Biochemist: The target is DNA sulfur modification protein DndE, with this sequence: MGFRLKTSIQTKEIFEELGSRMNLKPFALCKLAISISLSNSEPIENYESIDNNGLELNRQTITNQYDTLFKTLLEQHAGRHLSDDEYFPNQVKLHIDRGALMLKNRYNYSSNLEHFITQIVQENNNL

The starting design is a 91-residue minibinder: GKFLKKIIKEAIKIVKKLIKELKDIKFKDPEQRRNLKELLKILEDFFDDFDKDDDDDDEKLQEYLEELLLFIQMLKVVKKRIKEAEKKDDD

The predicted pose of the binder on its target:
């Protein structure tokens, strides 16, 4: 249970589309989704993730060598300590699902990988 | 290929610019200092691996690009957190 999470069906469909169009692997899309979601200051607890019927992913393959970094960044975003269960799978799943939608929105205005990278880099979530 | 390598080099320039901006900031919060320090160590290892790797394999280059995009977003998150802390303390 603490080693796996399941995304929403929406996230599965988004990752299948983006992966096919940009040649990005699902685990890379997970990492990007988490990082983009962290740039959104809205508390992640306000995000309504409606299901667990999408991709099943292992903790080690999602975070790999970045697990400690991700936990720290999620705690900074939350403004408090997260227990291991609150961190994974609970908040990581929410950040993946929120981030997947954010990635899809950015990609809809892009026609290639270079334009997509530029949009991600140029968006300033500090304000 | 050469297209991916060009994109990677441009992403590296962005990462180095963000690092330079962050190194000039004095951190009051020990947790923020630690988070930046850990991220910079990961980046140093990444740059060392990339500089030593003369492989034009598209799969490997794609992996480097995916990590660089992650680093850019993480550095932006750290920068935002630091700016929020400074604004609160400075009036």
């Amino acid at each position: 249970m603490g080693f796996r999470l399941k995304t929403s069906i929406q996230t599965k469909e988004i990752f299948e589309e983006l992966g096919s169009r940009m040649n990005l692997k699902p685990f890379a899309l997970c990492k990007l989704a988490i990082s983009i979601s962290l740039s959104n200051s809205e508390p992640i607890e306000n995000y309504e993730s409606i299901d667990n019927n999408g991709l099943e992913l292992n903790r080690q393959t999602i975070t790999n060598q970045y697990d400690t970094l991700f936990k720290t960044l999620l705690e900074q975003h939350a403004g408090r300590h997260l227990s291991d269960d609150e961190y994974f799978p609970n908040q990581v799943k929410l950040h993946i699902d929120r981030g997947a939608l954010m990635l899809k929105n950015r990609y809809n205005y892009s026609s290639n990988l270079e334009h997509f990278i530029t949009q991600i880099v140029q968006e300033n979530n500090n304000l | 290929g050469k297209f991916l390598k060009k994109i990677i080099k441009e992403a590296i320039k962005i990462v180095k610019k963000l690092i330079k901006e962050l190194k000039d900031i004095k951190f009051k919060d020990p947790e923020q200092r630690r988070n930046l320090k850990e991220l910079l160590k990961i980046l140093e290892d990444f740059f060392d691996d990339f500089d030593k790797d003369d492989d034009d394999d598209d799969e490997k280059l794609q992996e480097y690009l995916e990590e660089l995009l992650l680093f850019i977003q993480m550095l932006k998150v750290v920068k935002k957190r630091i700016k929020e802390a400074e604004k609160k303390d400075d009036d």

Where do they meet?

Structural biologist: The structures and outcomes here are all computed predictions, with no binding measured. The binder's third helix lies across a largely hydrophobic target surface that includes L24, L32, Y66, F70 and I117. Its first helix meets target I117 and V121, and its second meets target Y66 and T72.

Biochemist: What happens with L to Q at position 69 and Q to M at position 73 of the binder?

Structural biologist: Predicted binding is far weaker, so the starting design remains the current lead. Originally, third-helix L69 rests against target L32, and Q73 against target S35 and I36. The mutant cannot be placed reliably. Burying a polar amide where leucine sat may be costly, but the replacements are not separated.

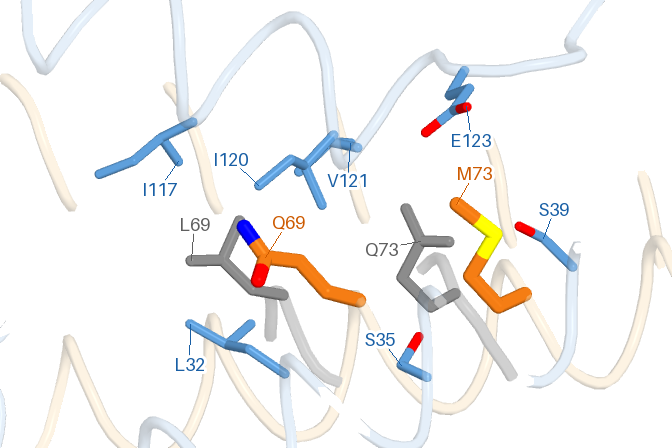
Binder L to Q at position 69 and Q to M at position 73 near target L32, S35 and I117, with old side chains gray, new ones orange and target residues blue. Dashes in these pictures mark polar contacts in a single prediction; the discussion ignores those that don't recur across predictions.

Biochemist: And N to M at position 35 with I to L at position 72?

Structural biologist: The mutant performs about the same in silico, and neither replacement is kept. On the second helix, methionine extends the asparagine's contact with target T72 to L73 and Q76. On the third, leucine meets target V121 as isoleucine does. Losses elsewhere, including binder E59's salt bridge to target K25, may offset the added packing.

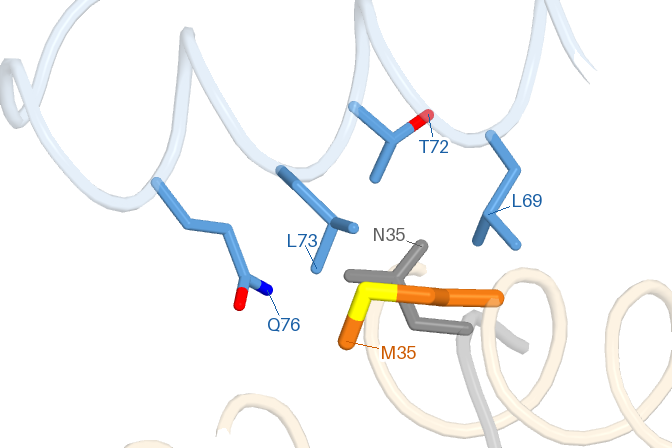
Binder N to M at position 35, with target L69, T72, L73 and Q76.

Biochemist: What about R to D at position 81?

Structural biologist: It underperforms in silico and is dropped. The third-helix arginine lies against target Q76 and hydrogen bonds to its backbone; with aspartate, the binder's placement is uncertain. A short acid presumably cannot supply that reach or donate that bond.

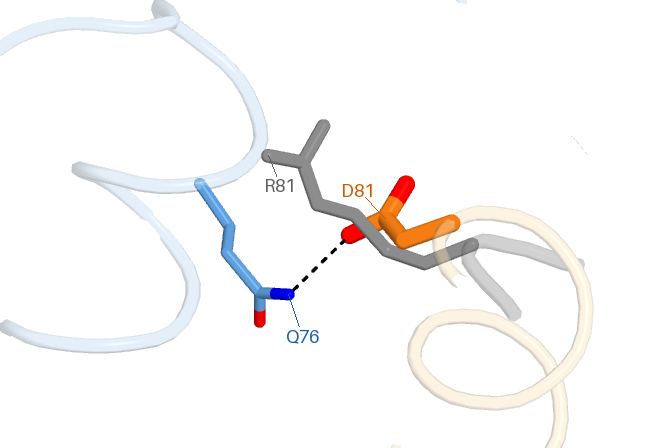
Binder R to D at position 81, beside target Q76.

Biochemist: How about D to E at position 58 with F to Q at position 71?

Structural biologist: The modelled interface improves, and both third-helix replacements enter the current lead. Neither acid at 58 holds a lasting target contact. Binder F71 leans on target Y66, which glutamine only grazes, while second-helix E38, L39 and I42 gain contacts with target T68, L69 and Q65, respectively. Removing the ring may let that helix settle closer, though neither replacement can take sole credit.

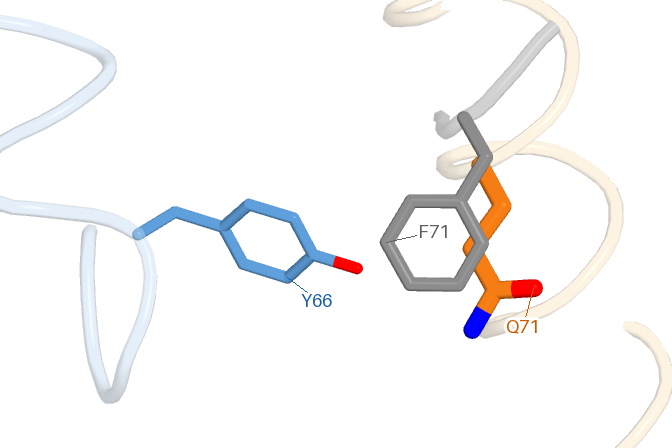
Binder F to Q at position 71, beside target Y66.

Biochemist: What do E to K at position 10 and E to R at position 21 do?

Structural biologist: Predicted binding is weaker, so both are left behind. In the first helix, position 10 loses a faint touch on target V121, while 21, previously free of the target, reaches its L127. Binder K76 also gains a salt bridge to target E123. These contacts do not readily explain the decline.

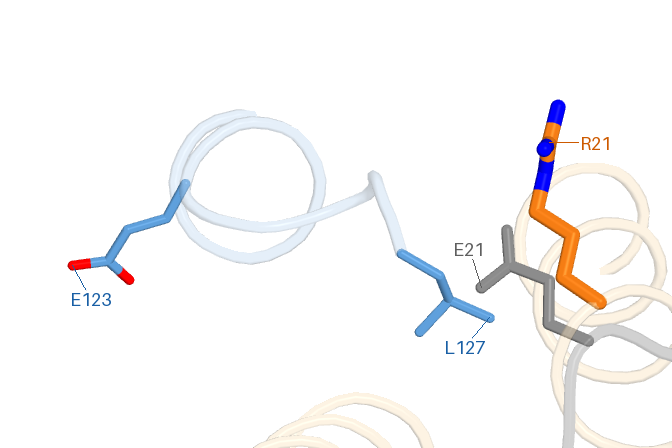
Binder E to R at position 21, with target E123 and L127.

Biochemist: And I to L at position 42?

Structural biologist: The modelled interface deteriorates sharply, so isoleucine stays. From the second helix it contacts target Q65 and Y66, whereas leucine retains only Q65. Binder N35 also loses its hydrogen bond to target Q76. The side chains are equal in size, which suggests that the location of the branch matters here.

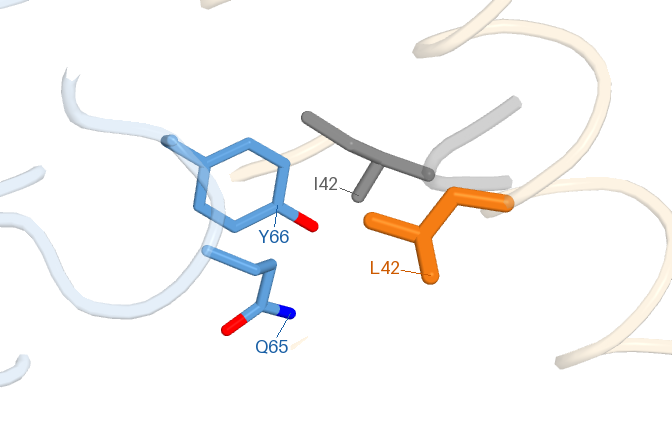
Binder I to L at position 42, with target Q65 and Y66.

Biochemist: What follows from E to D at position 67?

Structural biologist: This mutant underperforms badly in silico and is discarded. Third-helix E67 hydrogen bonds to target Q65 and Y66 and lies against the tyrosine. With aspartate, no dependable arrangement emerges. The charge is unchanged, so the shorter chain probably fails to reach those partners.

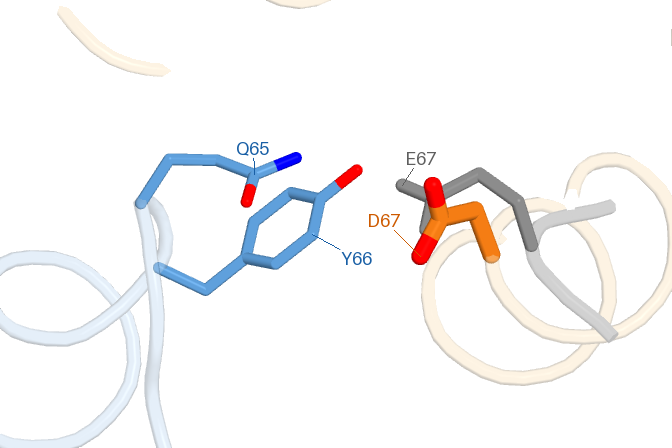
Binder E to D at position 67, with target Q65 and Y66.

Biochemist: How does L to Y at position 65 fare?

Structural biologist: Predicted binding is stronger, and this mutant becomes the current lead. Tyrosine keeps the third-helix leucine's contact with target I117, adds target L24 and hydrogen bonds to the backbone of target M22. A ring tipped with a hydroxyl seems well suited to a spot where hydrophobic side chains adjoin exposed backbone.

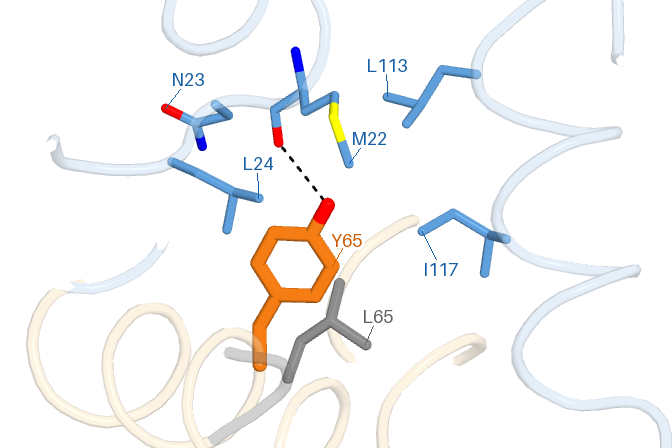
Binder L to Y at position 65, with target M22, L24 and I117.

Biochemist: With that tyrosine present, what does E to D at position 67 do?

Structural biologist: Again predicted binding is far weaker, and glutamate stays. Its hydrogen bonds to target Q65 and Y66 give way to a complex with no trustworthy geometry. Binder Y65 apparently cannot compensate for the shortened acid.

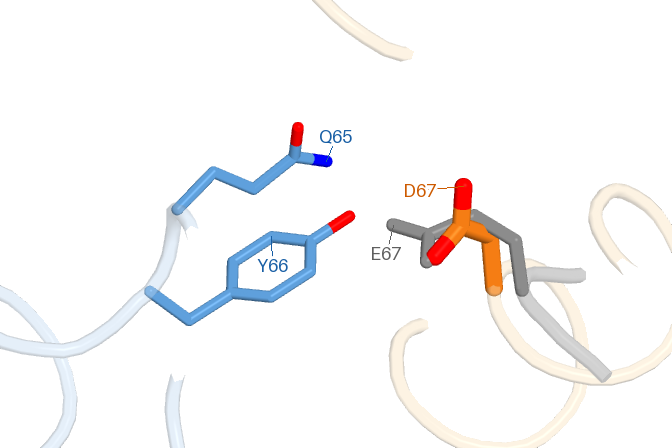
Binder E to D at position 67, beside target Q65 and Y66.

Biochemist: And E to M at position 38?

Structural biologist: It outperforms the current lead in silico and takes its place. The second-helix glutamate only brushes target T68 and L69, while methionine settles against target L69 and T72. A flexible nonpolar chain can probably cover that leucine without the cost of pulling a charge out of water.

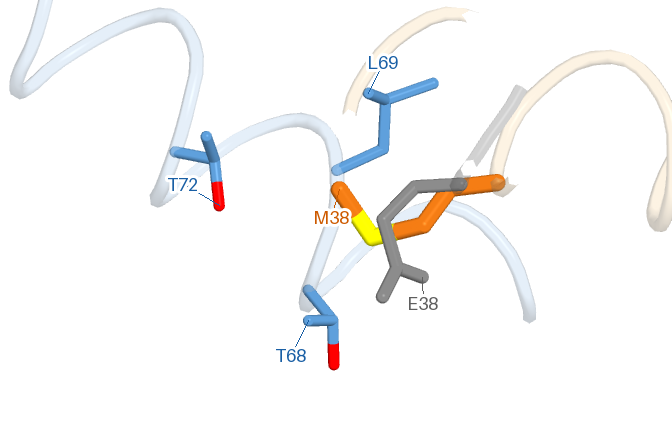
Binder E to M at position 38, with target T68, L69 and T72.

Biochemist: What about N to G at position 35 with I to V at position 72?

Structural biologist: The modelled interface deteriorates greatly, and neither is kept. Binder N35 contacts target L69 and L73 and hydrogen bonds to Q76, while binder I72 meets target V121. The mutant has no reliable docking position. Both replacements remove atoms, and glycine can loosen a helix, so either could be responsible.

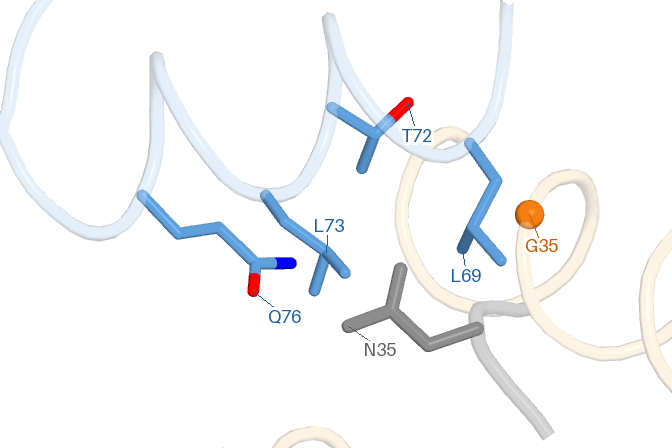
Binder N to G at position 35, with target L69, L73 and Q76.

Biochemist: And A to L at position 11 with R to F at position 81?

Structural biologist: Together they strengthen predicted binding and join the current lead. First-helix L11 skims target I117, where alanine has no stable contact. Binder F81 trades arginine's hydrogen bonds to target Q76 and the L73 backbone for packing against those residues. Nearby, binder K80 and E84 gain hydrogen bonds to target S41. Since aspartate underperforms at 81, that site may favor a large side chain, though phenylalanine's own contribution is not isolated.

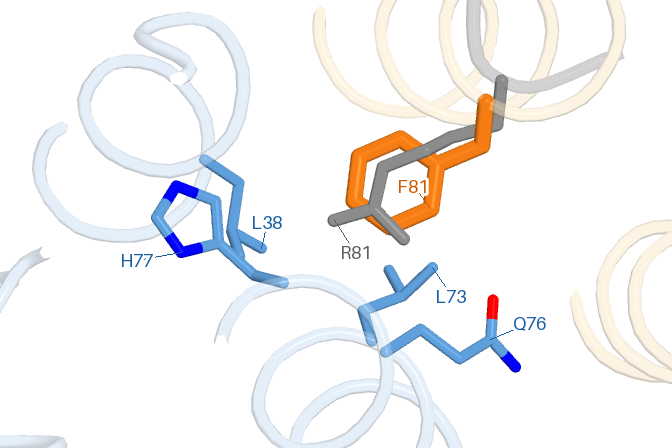
Binder R to F at position 81, with target L38, L73, Q76 and H77.

Biochemist: What does Q to V at position 32 do?

Structural biologist: It underperforms in silico, so glutamine stays. Second-helix Q32 hydrogen bonds to target Q76, which valine scarcely reaches. Losing the amide is a plausible cause, even though binder E31 and N35 pick up other hydrogen bonds.

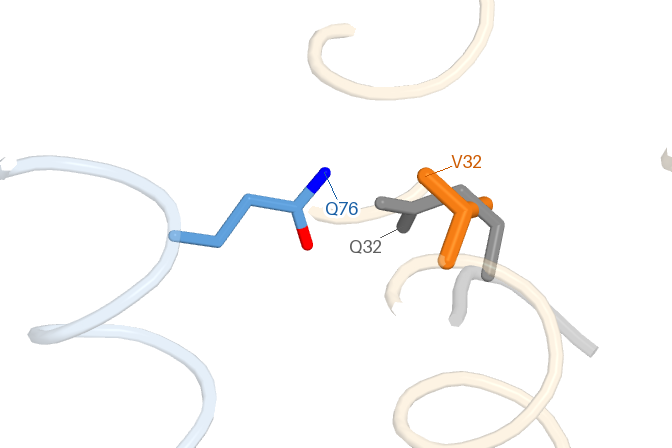
Binder Q to V at position 32, beside target Q76.

Biochemist: How about I to R at position 7 with L to F at position 69?

Structural biologist: Predicted binding is much weaker, and both are dropped. First-helix position 7 exchanges packing against target I117 for a salt bridge to target E114. Binder 69 leaves target L24 for L32, I117, I120 and V121, while binder Y65 loses its hold on target M22, N23 and L24. That disruption may outweigh the gains, but this mutant cannot apportion the blame.

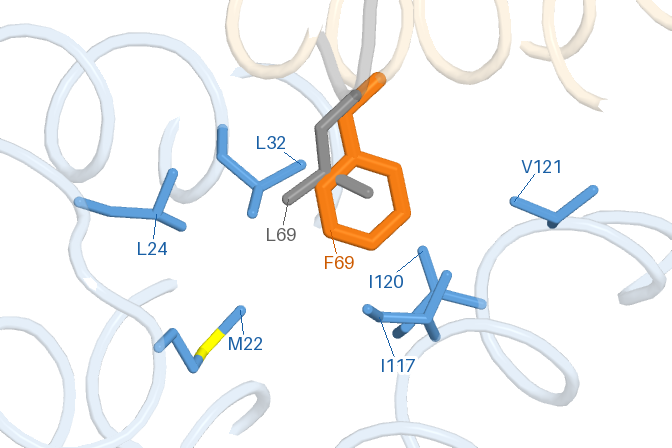
Binder L to F at position 69, with target L24, L32, I117, I120 and V121.

Biochemist: And I to R at position 7 with Q to V at position 32?

Structural biologist: The pair underperforms by a wide margin in silico and is not kept. In the current lead, I7 meets target I117 and Q32 bonds to target Q76; the mutant's placement is too uncertain to read. Valine alone does less harm, suggesting that a charge beside that hydrophobic target residue adds to the damage.

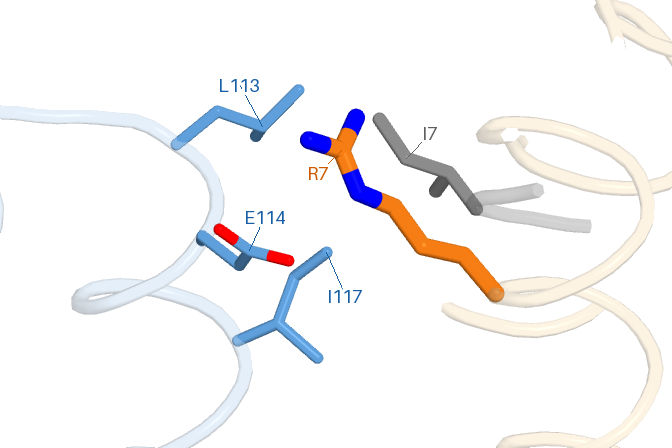
Binder I to R at position 7, with target L113, E114 and I117.

Biochemist: What happens with M to L at position 38?

Structural biologist: Predicted binding is essentially unchanged, so methionine stays. In the current lead it rests against target T68 and L69, and leucine does likewise. Either nonpolar chain seems adequate for this patch.

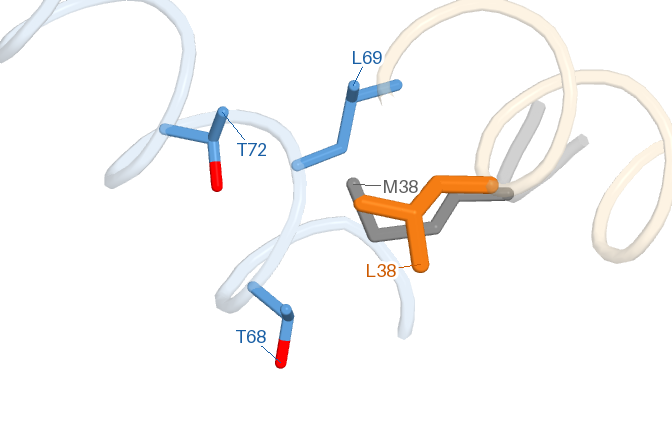
Binder M to L at position 38, with target T68, L69 and T72.

Biochemist: And E to T at position 31?

Structural biologist: The mutant is about level in silico and is not adopted. On the second helix, threonine sits against target Q76, which glutamate only grazes, but binder E84 loses its hydrogen bond to target S41. The changes may roughly cancel.

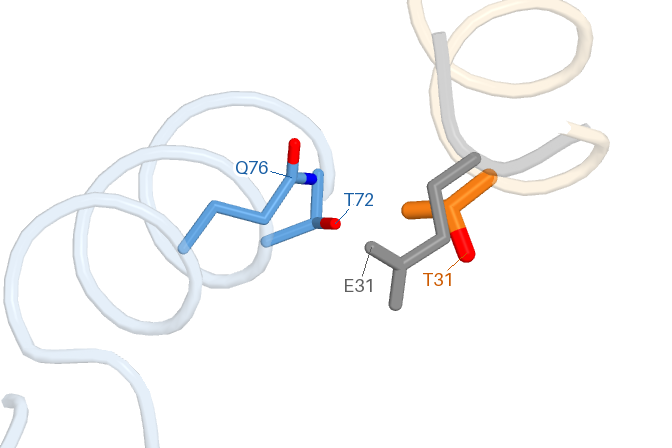
Binder E to T at position 31, with target T72 and Q76.

Biochemist: What does L to F at position 69 do alone?

Structural biologist: The modelled interface deteriorates severely, so leucine stays. The ring trades target L24 for L32, F116, I117 and I120. Meanwhile binder N35 and M38 lose target L69, and N35 loses its bond to target Q76. Phenylalanine is thus harmful without R7, perhaps because its bulk shifts the binder away from contacts elsewhere.

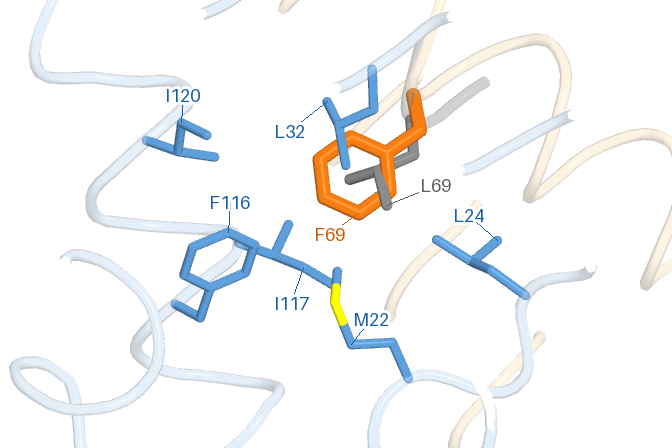
Binder L to F at position 69, with target L24, L32, F116, I117 and I120.

Biochemist: Which design comes out best overall?

Structural biologist: The current lead, whose modelled interface is confident and whose predicted binding is far stronger than the starting design's. It carries L11, M38, E58, Y65, Q71 and F81: GKFLKKIIKELIKIVKKLIKELKDIKFKDPEQRRNLKMLLKILEDFFDDFDKDDDDDEEKLQEYYEELLLQIQMLKVVKKFIKEAEKKDDD

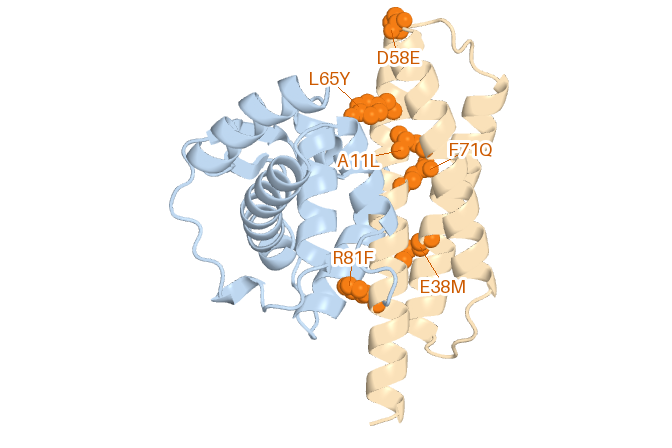
The whole final complex, with the target pale blue, the binder pale orange and side chains that differ from the start as orange spheres.

Biochemist: So what does this target want from a binder?

Structural biologist: The predictions favor a third helix that combines close packing with well-placed hydrogen bonds. That means tyrosine at 65 for target M22 and L24, glutamate at 67 for target Q65 and Y66, and leucine at 69. Binder L70, M74 and V77 also line the interface, though none is varied here. Phenylalanine at 81 and glutamine at 71 are favored, each only as part of a pair of replacements.

On the second helix, the predictions favor isoleucine at 42, methionine or leucine at 38 against target L69, and glutamine at 32 to bond with target Q76. On the first, position 7 probably does best staying hydrophobic beside target I117.

They argue against aspartate at binder 67 or 81, phenylalanine at 69, leucine at 42 and valine at 32, and against pairing binder Q69 with M73 or G35 with V72. Length and shape appear to matter as much as chemical class, and a side chain that touches more of the target can still weaken predicted binding if other contacts give way.